Student: A loop tyrosine on our target, a bacterial DUF4397 domain-containing protein, meets an antibody Fv through both its ring and its backbone.

The target is: MAAGAASARNTTAFAAETKIVSLYATVPVFVKFGDSTVTAASTDHYFPAGLYYDIAIGGDQAGHYTHLAVLRSGTTSGDVYLSEKE

The starting Fv is: VH: EVQLVQSGAEVKKPGASVKVSCKASGYTSDRYINHWVRQAPGQGLEWIGGIFVVFGAAKYRQKFQGRVTMTADTSTSTVYMELSSLRSEDTAVYYCAREEMYTYDSPSGRYSVVWGQGTLVTVSS VL: DVQVTQSPSSLSASVGDRVTITCRSSQSVDPSNYANSLSWYLHKPGKAPQLLIYETSNRASGVPDRFSGSGSGTDFTLTISSLQPEDFATYYCMQLDGVTWTFGQGTKVEIK

Predicted complex (target, then binder):
Amino acid sequence: MAAGAASARNTTAFAAETKIVSLYATVPVFVKFGDSTVTAASTDHYFPAGLYYDIAIGGDQAGHYTHLAVLRSGTTSGDVYLSEKE
Amino acid sequence: EVQLVQSGAEVKKPGASVKVSCKASGYTSDRYINHWVRQAPGQGLEWIGGIFVVFGAAKYRQKFQGRVTMTADTSTSTVYMELSSLRSEDTAVYYCAREEMYTYDSPSGRYSVVWGQGTLVTVSS
Amino acid sequence: DVQVTQSPSSLSASVGDRVTITCRSSQSVDPSNYANSLSWYLHKPGKAPQLLIYETSNRASGVPDRFSGSGSGTDFTLTISSLQPEDFATYYCMQLDGVTWTFGQGTKVEIK
């Protein structure tokens, strides 16, 4: 997904069985998890570029996030790669 | 130690396709980018593209966009590059290379790139 | 699109000489971004390329200490402090940008 000047999020909600989201950014980003309306801002959690992360999003359908939003930290746009794991 | 073994040399006619395999042996993870690089006779190294195996996502040099496809079979630890609509200028040695990704808990750990032995692809009429 | 240019395209030197190869990129390298880095490779005919230097100045495993890298921004240098007979090869700089690798055109080093 794009890491640009405006907040962007995954179009398709994370699957109900997803417990971990793997994340890799090609530019530094701010990230926020939430629902289908989530937006990222410069006050959200900072993720450096070029590092692989596994992030727990919850263990059951009622307790996990369905979306994440990303916003570039600097002036260079890039990409964020995501993968869902149980 | 990871080793990459590529499929054998190929001779193709113009307009055909070639599919080169690159199999990893030894300890492997899914946290790598597999790159393909070629060298035509008398030329330098040319990056073709790479596949982010964890994410199932591939990125290609613009010049190859539309005629290259990179895939991975994680059950056999094998990645593939298929190049279609071959021309004589596609004659080259094709290398696979595996770049290990940095992880959050080891950001300045071992950086490594492992290379396959190369696959000669000859395109001639 | 990142463009990477090496200089010189070739050189001849004697065993024991100090050799310097330069690399210029159209895109600045950010040392705080692990997906934006400058590397150096050695390539001999009939062999796979060999990583020498990553992240500007770090020697890869097994690389002799006569090889060193330096630079910042868009300008980078590979130095061989005392050229050995086994060092004749073509040397490439390469910029990593996100997923993309961009090689320079190469520098052929010939031993007199």
């Amino acid at each position: 997904m794009a890491a640009g000047a405006a907040s962007a999020r995954n179009t398709t909600a994370f699957a109900a069985e997803t417990k971990i989201v793997s994340l890799y950014a090609t530019v530094p980003v701010f990230v926020k998890f939430g629902d289908s309306t989530v937006t990222a801002a410069s006050t959200d959690h900072y993720f450096p570029a070029g590092l692989y992360y596994d992030i727990a999003i919850g263990g059951d359908q009622a307790g996990h996030y369905t979306h994440l939003a990303v916003l570039r930290s600097g002036t260079t746009s890039g990409d964020v790669y995501l993968s869902e794991k149980e | 130690e990871v080793q990459l073994v590529q499929s054998g040399a190929e001779v193709k006619k113009p307009g055909a396709s070639v599919k080169v395999s690159c199999k990893a042996s030894g300890y492997t993870s899914d946290r790598y980018i597999n790159h393909w690089v070629r060298q035509a006779p008398g030329q330098g190294l040319e990056w073709i593209g790479g596949i982010f195996v964890v994410f199932g996502a591939a990125k290609y040099r613009q010049k190859f966009q539309g005629r290259v496809t990179m895939t991975a079979d994680t059950s056999t630890s094998t990645v593939y590059m298929e190049l279609s609509s071959l021309r004589s200028e596609d004659t080259a040695v094709y290398y696979c290379a595996r770049e290990e990704m940095y992880t959050y808990d080891s950001p300045s750990g071992r950086y490594s790139v492992v290379w396959g032995q190369g696959t000669l692809v000859t395109v001639s009429s | 699109d990142v463009q990477v240019t090496q200089s010189p395209s070739s050189l001849s030197a004697s065993v024991g000489d100090r050799v310097t190869i330069t690399c210029r990129s159209s895109q600045s390298v950010d040392p705080s971004n692990y997906a934006n880095s400058l590397s150096w490779y050695l390539h001999k005919p009939g062999k796979a390329p060999q990583l020498l230097i990553y992240e500007t100045s770090n020697r890869a495993s097994g690389v002799p200490d006569r090889f060193s890298g330096s630079g910042s921004g868009t300008d980078f240098t590979l130095t061989i402090s005392s050229l050995q007979p086994e060092d004749f090869a073509t040397y490439y700089c390469m910029q990593l940008d996100g997923v993309t690798w961009t090689f320079g055109q190469g520098t052929k080093v010939e031993i007199k």

What surrounds that tyrosine?

Tutor: It is Y52, in the loop from A49, beside strands bearing Y24 and Y81. Binder residues carry VH or VL and are numbered sequentially along each chain; unlabelled residues are the target's. All structures and outcomes here are computed predictions, untested by experiment.

Student: VH F52 rests against Y24 and Y81. Does the VH F52→P variant outperform the start at binding?

Tutor: Yes, it is predicted to, and becomes the working design. Proline keeps only Y81, while VH K59 gains a salt bridge to D79, perhaps because the loop settles differently.

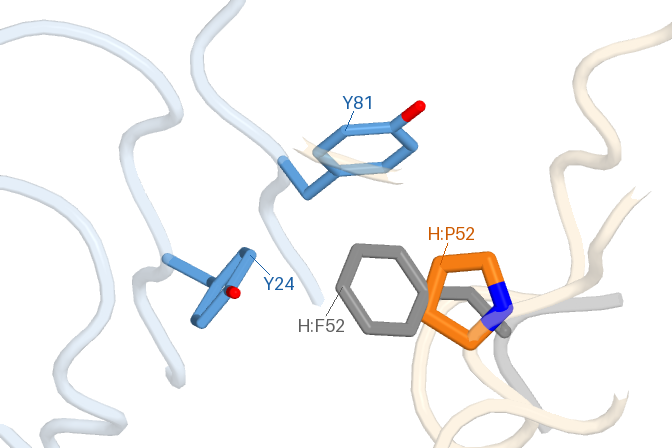
VH F52→P near Y24 and Y81, with the old side chain gray, the new orange and target residues blue. Dashes in these pictures mark polar contacts in a single prediction; the text counts only contacts that most of the models share.

Student: VH I33 grazes Y24, VH V54 meets Y52 and S83, and VH F55 nestles among S22, L23, Y24, Y52, Y81, L82 and S83. Should we expect improvement from VH I33→V + V54→T + F55→Y?

Tutor: No, expect a steep decline. No reliable pose emerges. The added hydroxyls may suit this aromatic patch poorly, but no single mutation can be blamed.

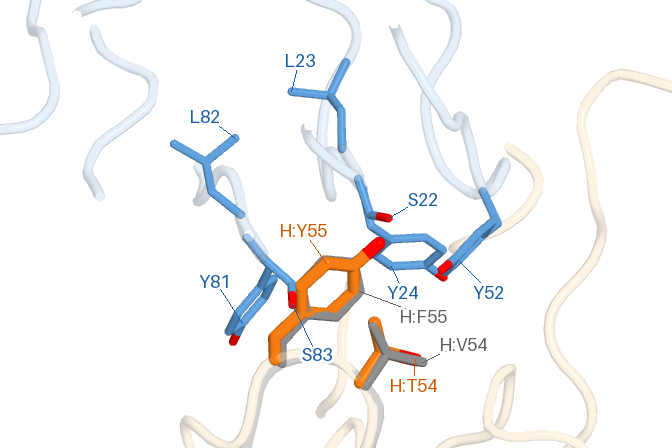
VH V54→T + F55→Y with Y24, Y52, Y81 and S83.

Student: VH V54 touches Y52, and its backbone hydrogen-bonds to S83. How does VH V54→F rate for binding?

Tutor: Harmful, by prediction. The ring reaches S22, Y24, Y52, Y81 and S83, and the bond survives, but VH F55 loses Y24 and Y52, and VH A57 loses Y81. The neighbouring phenylalanines probably compete for space.

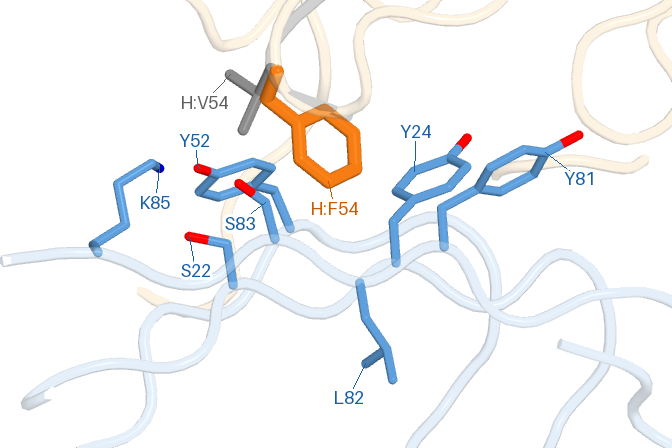
VH V54→F with S22, Y24, Y52, Y81 and S83.

Student: VH P52 touches Y81. Is binding better or worse after VH P52→L?

Tutor: Better, as modelled, so we keep it. Leucine holds Y81 and recovers Y24, plausibly reaching further than proline without phenylalanine's bulk.

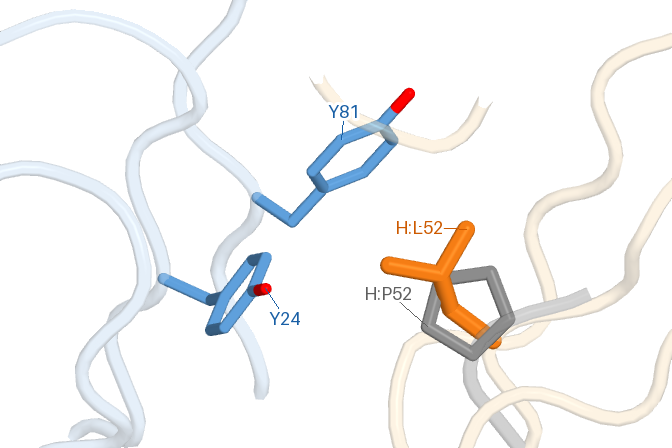
VH P52→L beside Y24 and Y81.

Student: VH L52 now meets those tyrosines. VH Y104 touches Y53 and VL Y34 touches G50 and L51, their backbones bonding to Y52 and A49 respectively. Does VH L52→D + VH Y104→F + VL Y34→R outperform the working design?

Tutor: No, it is predicted to underperform badly. The pose changes: VH D52 hydrogen-bonds to Y53, VH F104 meets G74, and VL R34 has no lasting partner. Charges replacing hydrophobic contacts may be responsible.

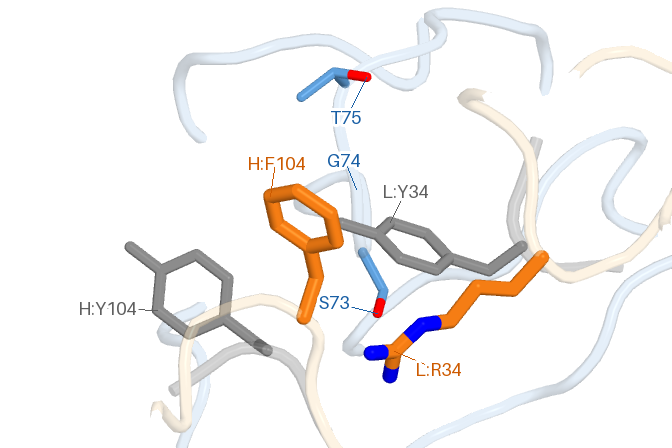
VH Y104→F + VL Y34→R with S73, G74 and T75, the old binder overlaid on the new pose.

Student: VH F55 sits among Y24, Y52 and Y81. Should VH F55→W improve things?

Tutor: No, expect a large decline. Tryptophan hydrogen-bonds to the L82 backbone but loses S22, L23 and S83, while VH V54 releases Y52 and S83. It seems too big to seat properly.

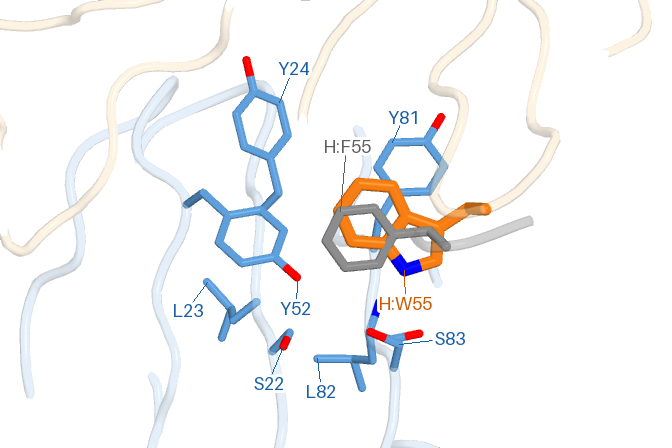
VH F55→W with Y24, Y52, Y81 and L82.

Student: VH Y104 leans on Y53 and pairs backbones with Y52. How would you rate VH Y104→E?

Tutor: Neutral, the predictions suggest, so tyrosine stays. Glutamate loses the backbone bond but still meets Y53, implying that the ring is dispensable.

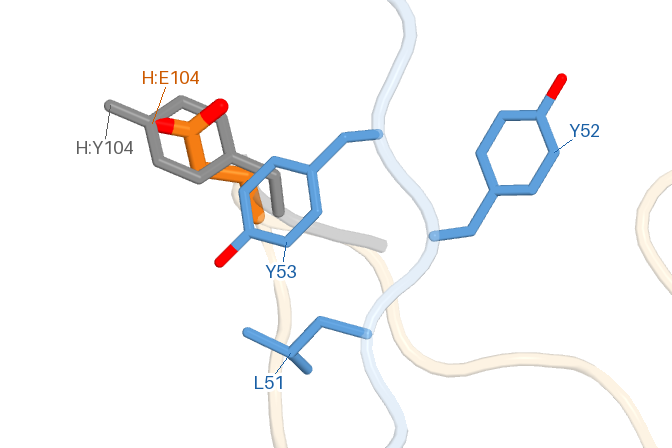
VH Y104→E beside L51, Y52 and Y53.

Student: VH M101 touches Y24 and Y52, VH Y102 touches L51 and pairs backbones with Y52, and VL Y34 lies along A49 to L51. Better or worse after VH M101→L + VH Y102→R + VL Y34→L?

Tutor: Predicted binding is better, and all three carry forward. VH L101 keeps both tyrosines, VH R102 only the backbone bond, and VL L34 just G50 and L51. VL A35 gains T26, while VH L52 loses Y24. The fit may be easier, though the credit cannot be divided.

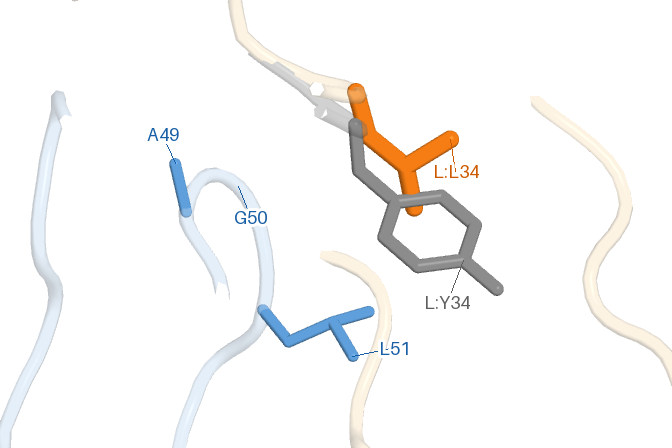
VL Y34→L beside A49, G50 and L51.

Student: VH L52 still touches Y81. Does VH L52→E outperform this new working design?

Tutor: No, it falls far behind in the prediction, with no dependable pose. Burying a carboxylate against an aromatic ring probably costs too much lost hydration.

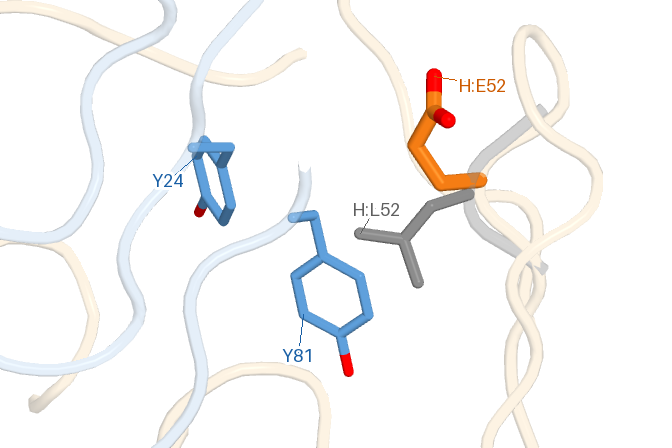
VH L52→E with Y24 and Y81, overlaid on the earlier design's pose.

Student: VH Y104 now touches only Y53. Should we expect a gain from VH Y104→H?

Tutor: No, expect no meaningful change. Histidine keeps Y53 and restores the backbone bond to Y52, which apparently adds little.

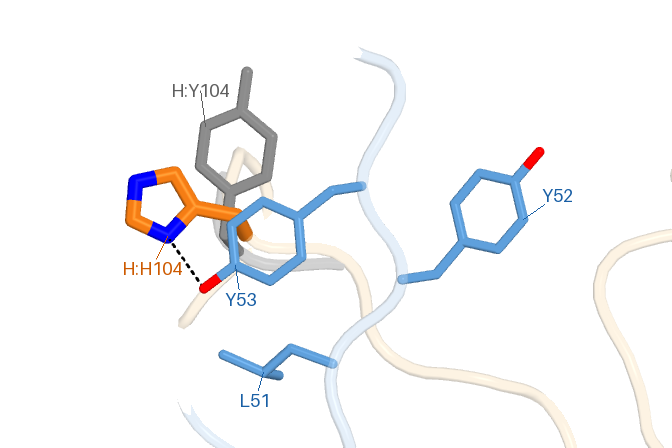
VH Y104→H beside L51, Y52 and Y53.

Student: VH S108 has no stable contact with the target. How does VH S108→D rate?

Tutor: Most likely neutral, as computed. Aspartate finds no partner either, which presumably explains it.

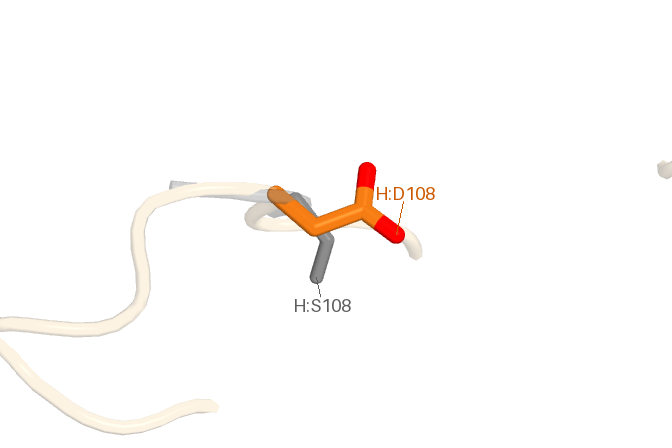
VH S108→D, with no target residue near enough to draw.

Student: VH L52 meets Y81, VH F55 fills the tyrosine cluster, and VH R102 bonds to Y52. Better or worse after VH L52→I + F55→V + R102→V?

Tutor: Much worse, the prediction says. No trustworthy pose remains. Losing the phenyl ring is a plausible cause, but this variant does not isolate it.

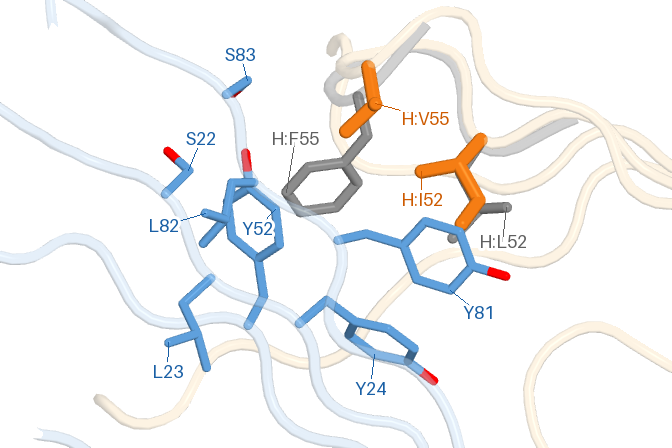
VH L52→I + F55→V with Y24, Y52 and Y81.

Student: Does VH F55→Y alone, in that same cluster, outperform the working design?

Tutor: No, it is predicted to underperform. Tyrosine keeps every contact except L23. I infer that its hydroxyl is awkward to bury here.

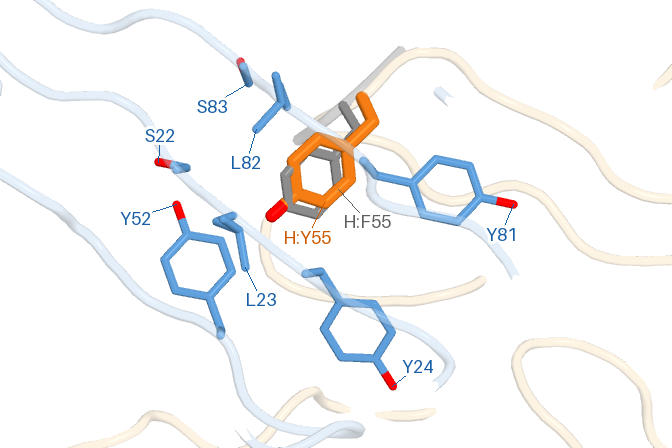
VH F55→Y with L23, Y24, Y52 and Y81.

Student: VL G98 just brushes T26. If we introduce VL G98→Y, should the binder improve?

Tutor: No, expect a sharp decline. Tyrosine presses on T26 and hydrogen-bonds to Y81, but VL A35 loses T26 and VL V99 loses Y81. It may crowd its neighbours, or the loop may need glycine's flexibility.

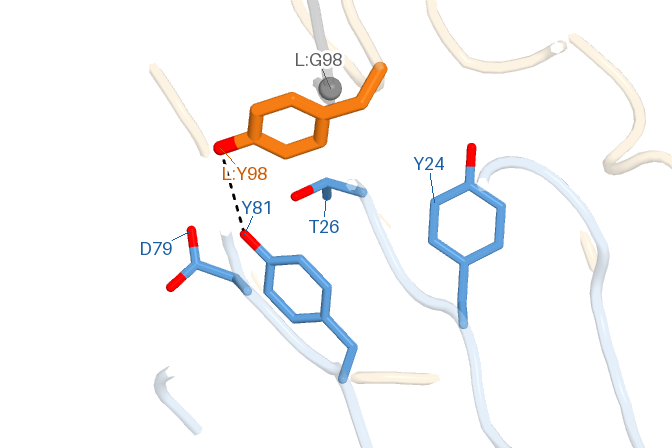
VL G98→Y with Y24, T26, D79 and Y81.

Student: VH G56 and VH S108 lack lasting contacts, while VH Y104 meets Y53. How do you rate VH G56→D + Y104→H + S108→D?

Tutor: Neutral is the prediction. Histidine retains Y53 and neither aspartate engages, so the interface seems little altered.

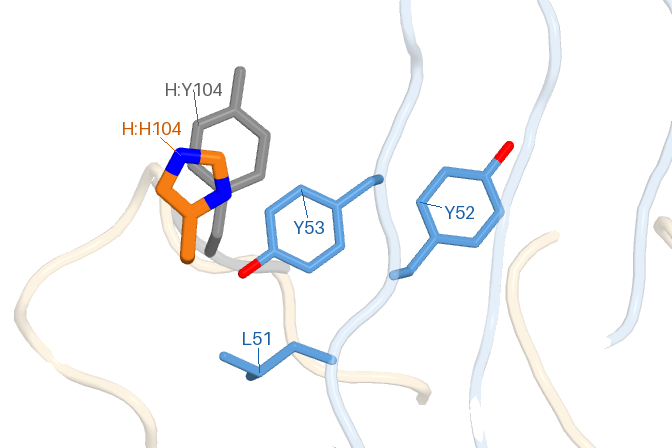
VH Y104→H with L51, Y52 and Y53.

Student: VH F55 spans the strands and Y52. Is binding better or worse after VH F55→A?

Tutor: Far worse, as modelled. Alanine reaches only Y81, probably leaving the hollow between the tyrosines empty.

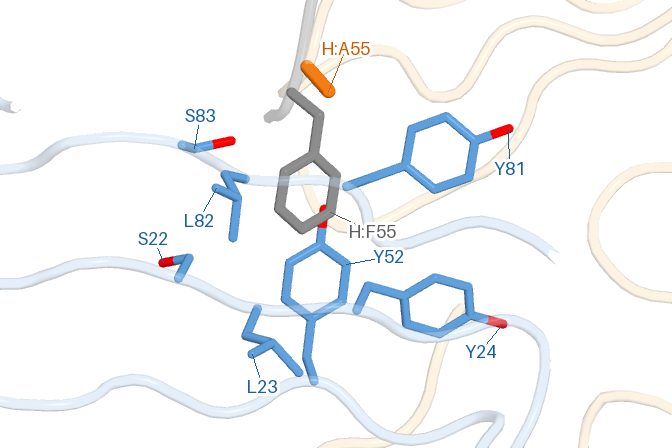
VH F55→A with Y24, Y52 and Y81.

Student: VH R31 lies against Y52. Does VH R31→Y outperform the working design?

Tutor: No, they are predicted to perform alike. Tyrosine keeps Y52 and hydrogen-bonds to S22 and D54. VH L52 regains Y24 and VH T103 bonds to the Y52 backbone, but VH F55 loses Y52. Gains and losses may cancel.

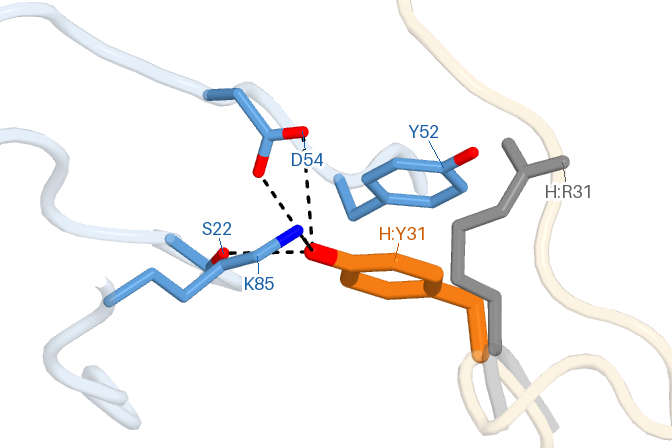
VH R31→Y with S22, Y52, D54 and K85.

Student: VH G56 makes no persistent contact. Should VH G56→D alone help?

Tutor: No, expect much the same. Aspartate also stays unengaged, presumably facing water.

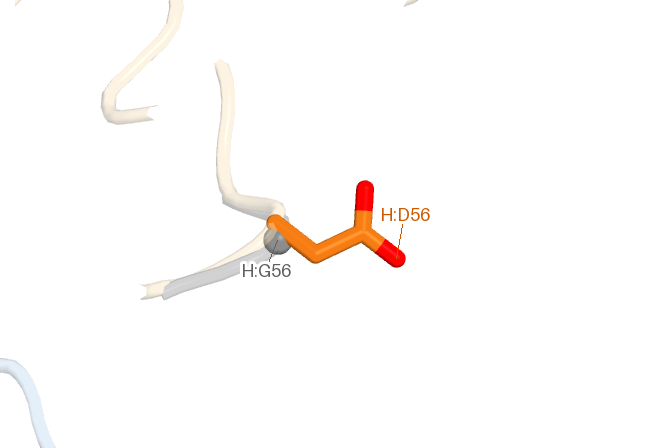
VH G56→D, with no target residue within drawing range.

Student: Which design comes out best overall?

Tutor: The one carrying VH F52→L + VH M101→L + VH Y102→R + VL Y34→L. It is predicted to bind far better than the start, with a confidently modelled interface.

Its sequence is: VH: EVQLVQSGAEVKKPGASVKVSCKASGYTSDRYINHWVRQAPGQGLEWIGGILVVFGAAKYRQKFQGRVTMTADTSTSTVYMELSSLRSEDTAVYYCAREELRTYDSPSGRYSVVWGQGTLVTVSS VL: DVQVTQSPSSLSASVGDRVTITCRSSQSVDPSNLANSLSWYLHKPGKAPQLLIYETSNRASGVPDRFSGSGSGTDFTLTISSLQPEDFATYYCMQLDGVTWTFGQGTKVEIK

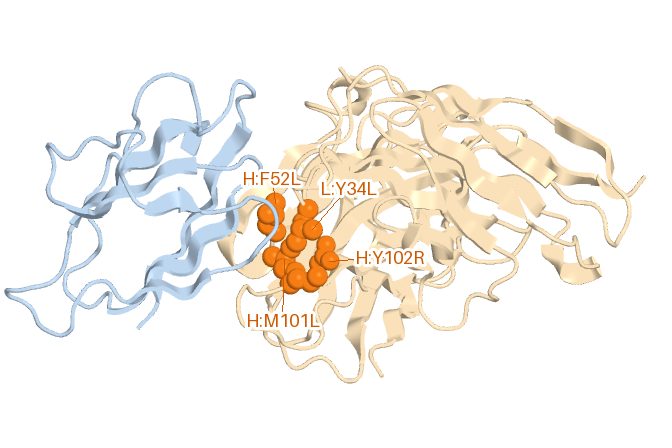
The final complex, target pale blue and binder pale orange, with side chains that differ from the start as orange spheres.

Student: What does this target want from a binder?

Tutor: The predictions favor well-fitted hydrophobic side chains against Y24, Y52 and Y81. Phenylalanine at VH 55 is central, outdoing alanine, tyrosine and tryptophan. Around it they favor leucine at VH 52, compact valine at VH 54 with its backbone bond to S83, and glycine at VL 98. Leucines at VH 101 and VL 34 with arginine at VH 102 are supported as a set, lining the Y52 loop, while VH K59 pairs with D79.

VH 31, 56, 104 and 108 tolerate the mutations tried without benefiting. The predictions argue against negative charge at VH 52, and against bulky rings at VH 54 or VL 98, whose new contacts come at their neighbours' expense.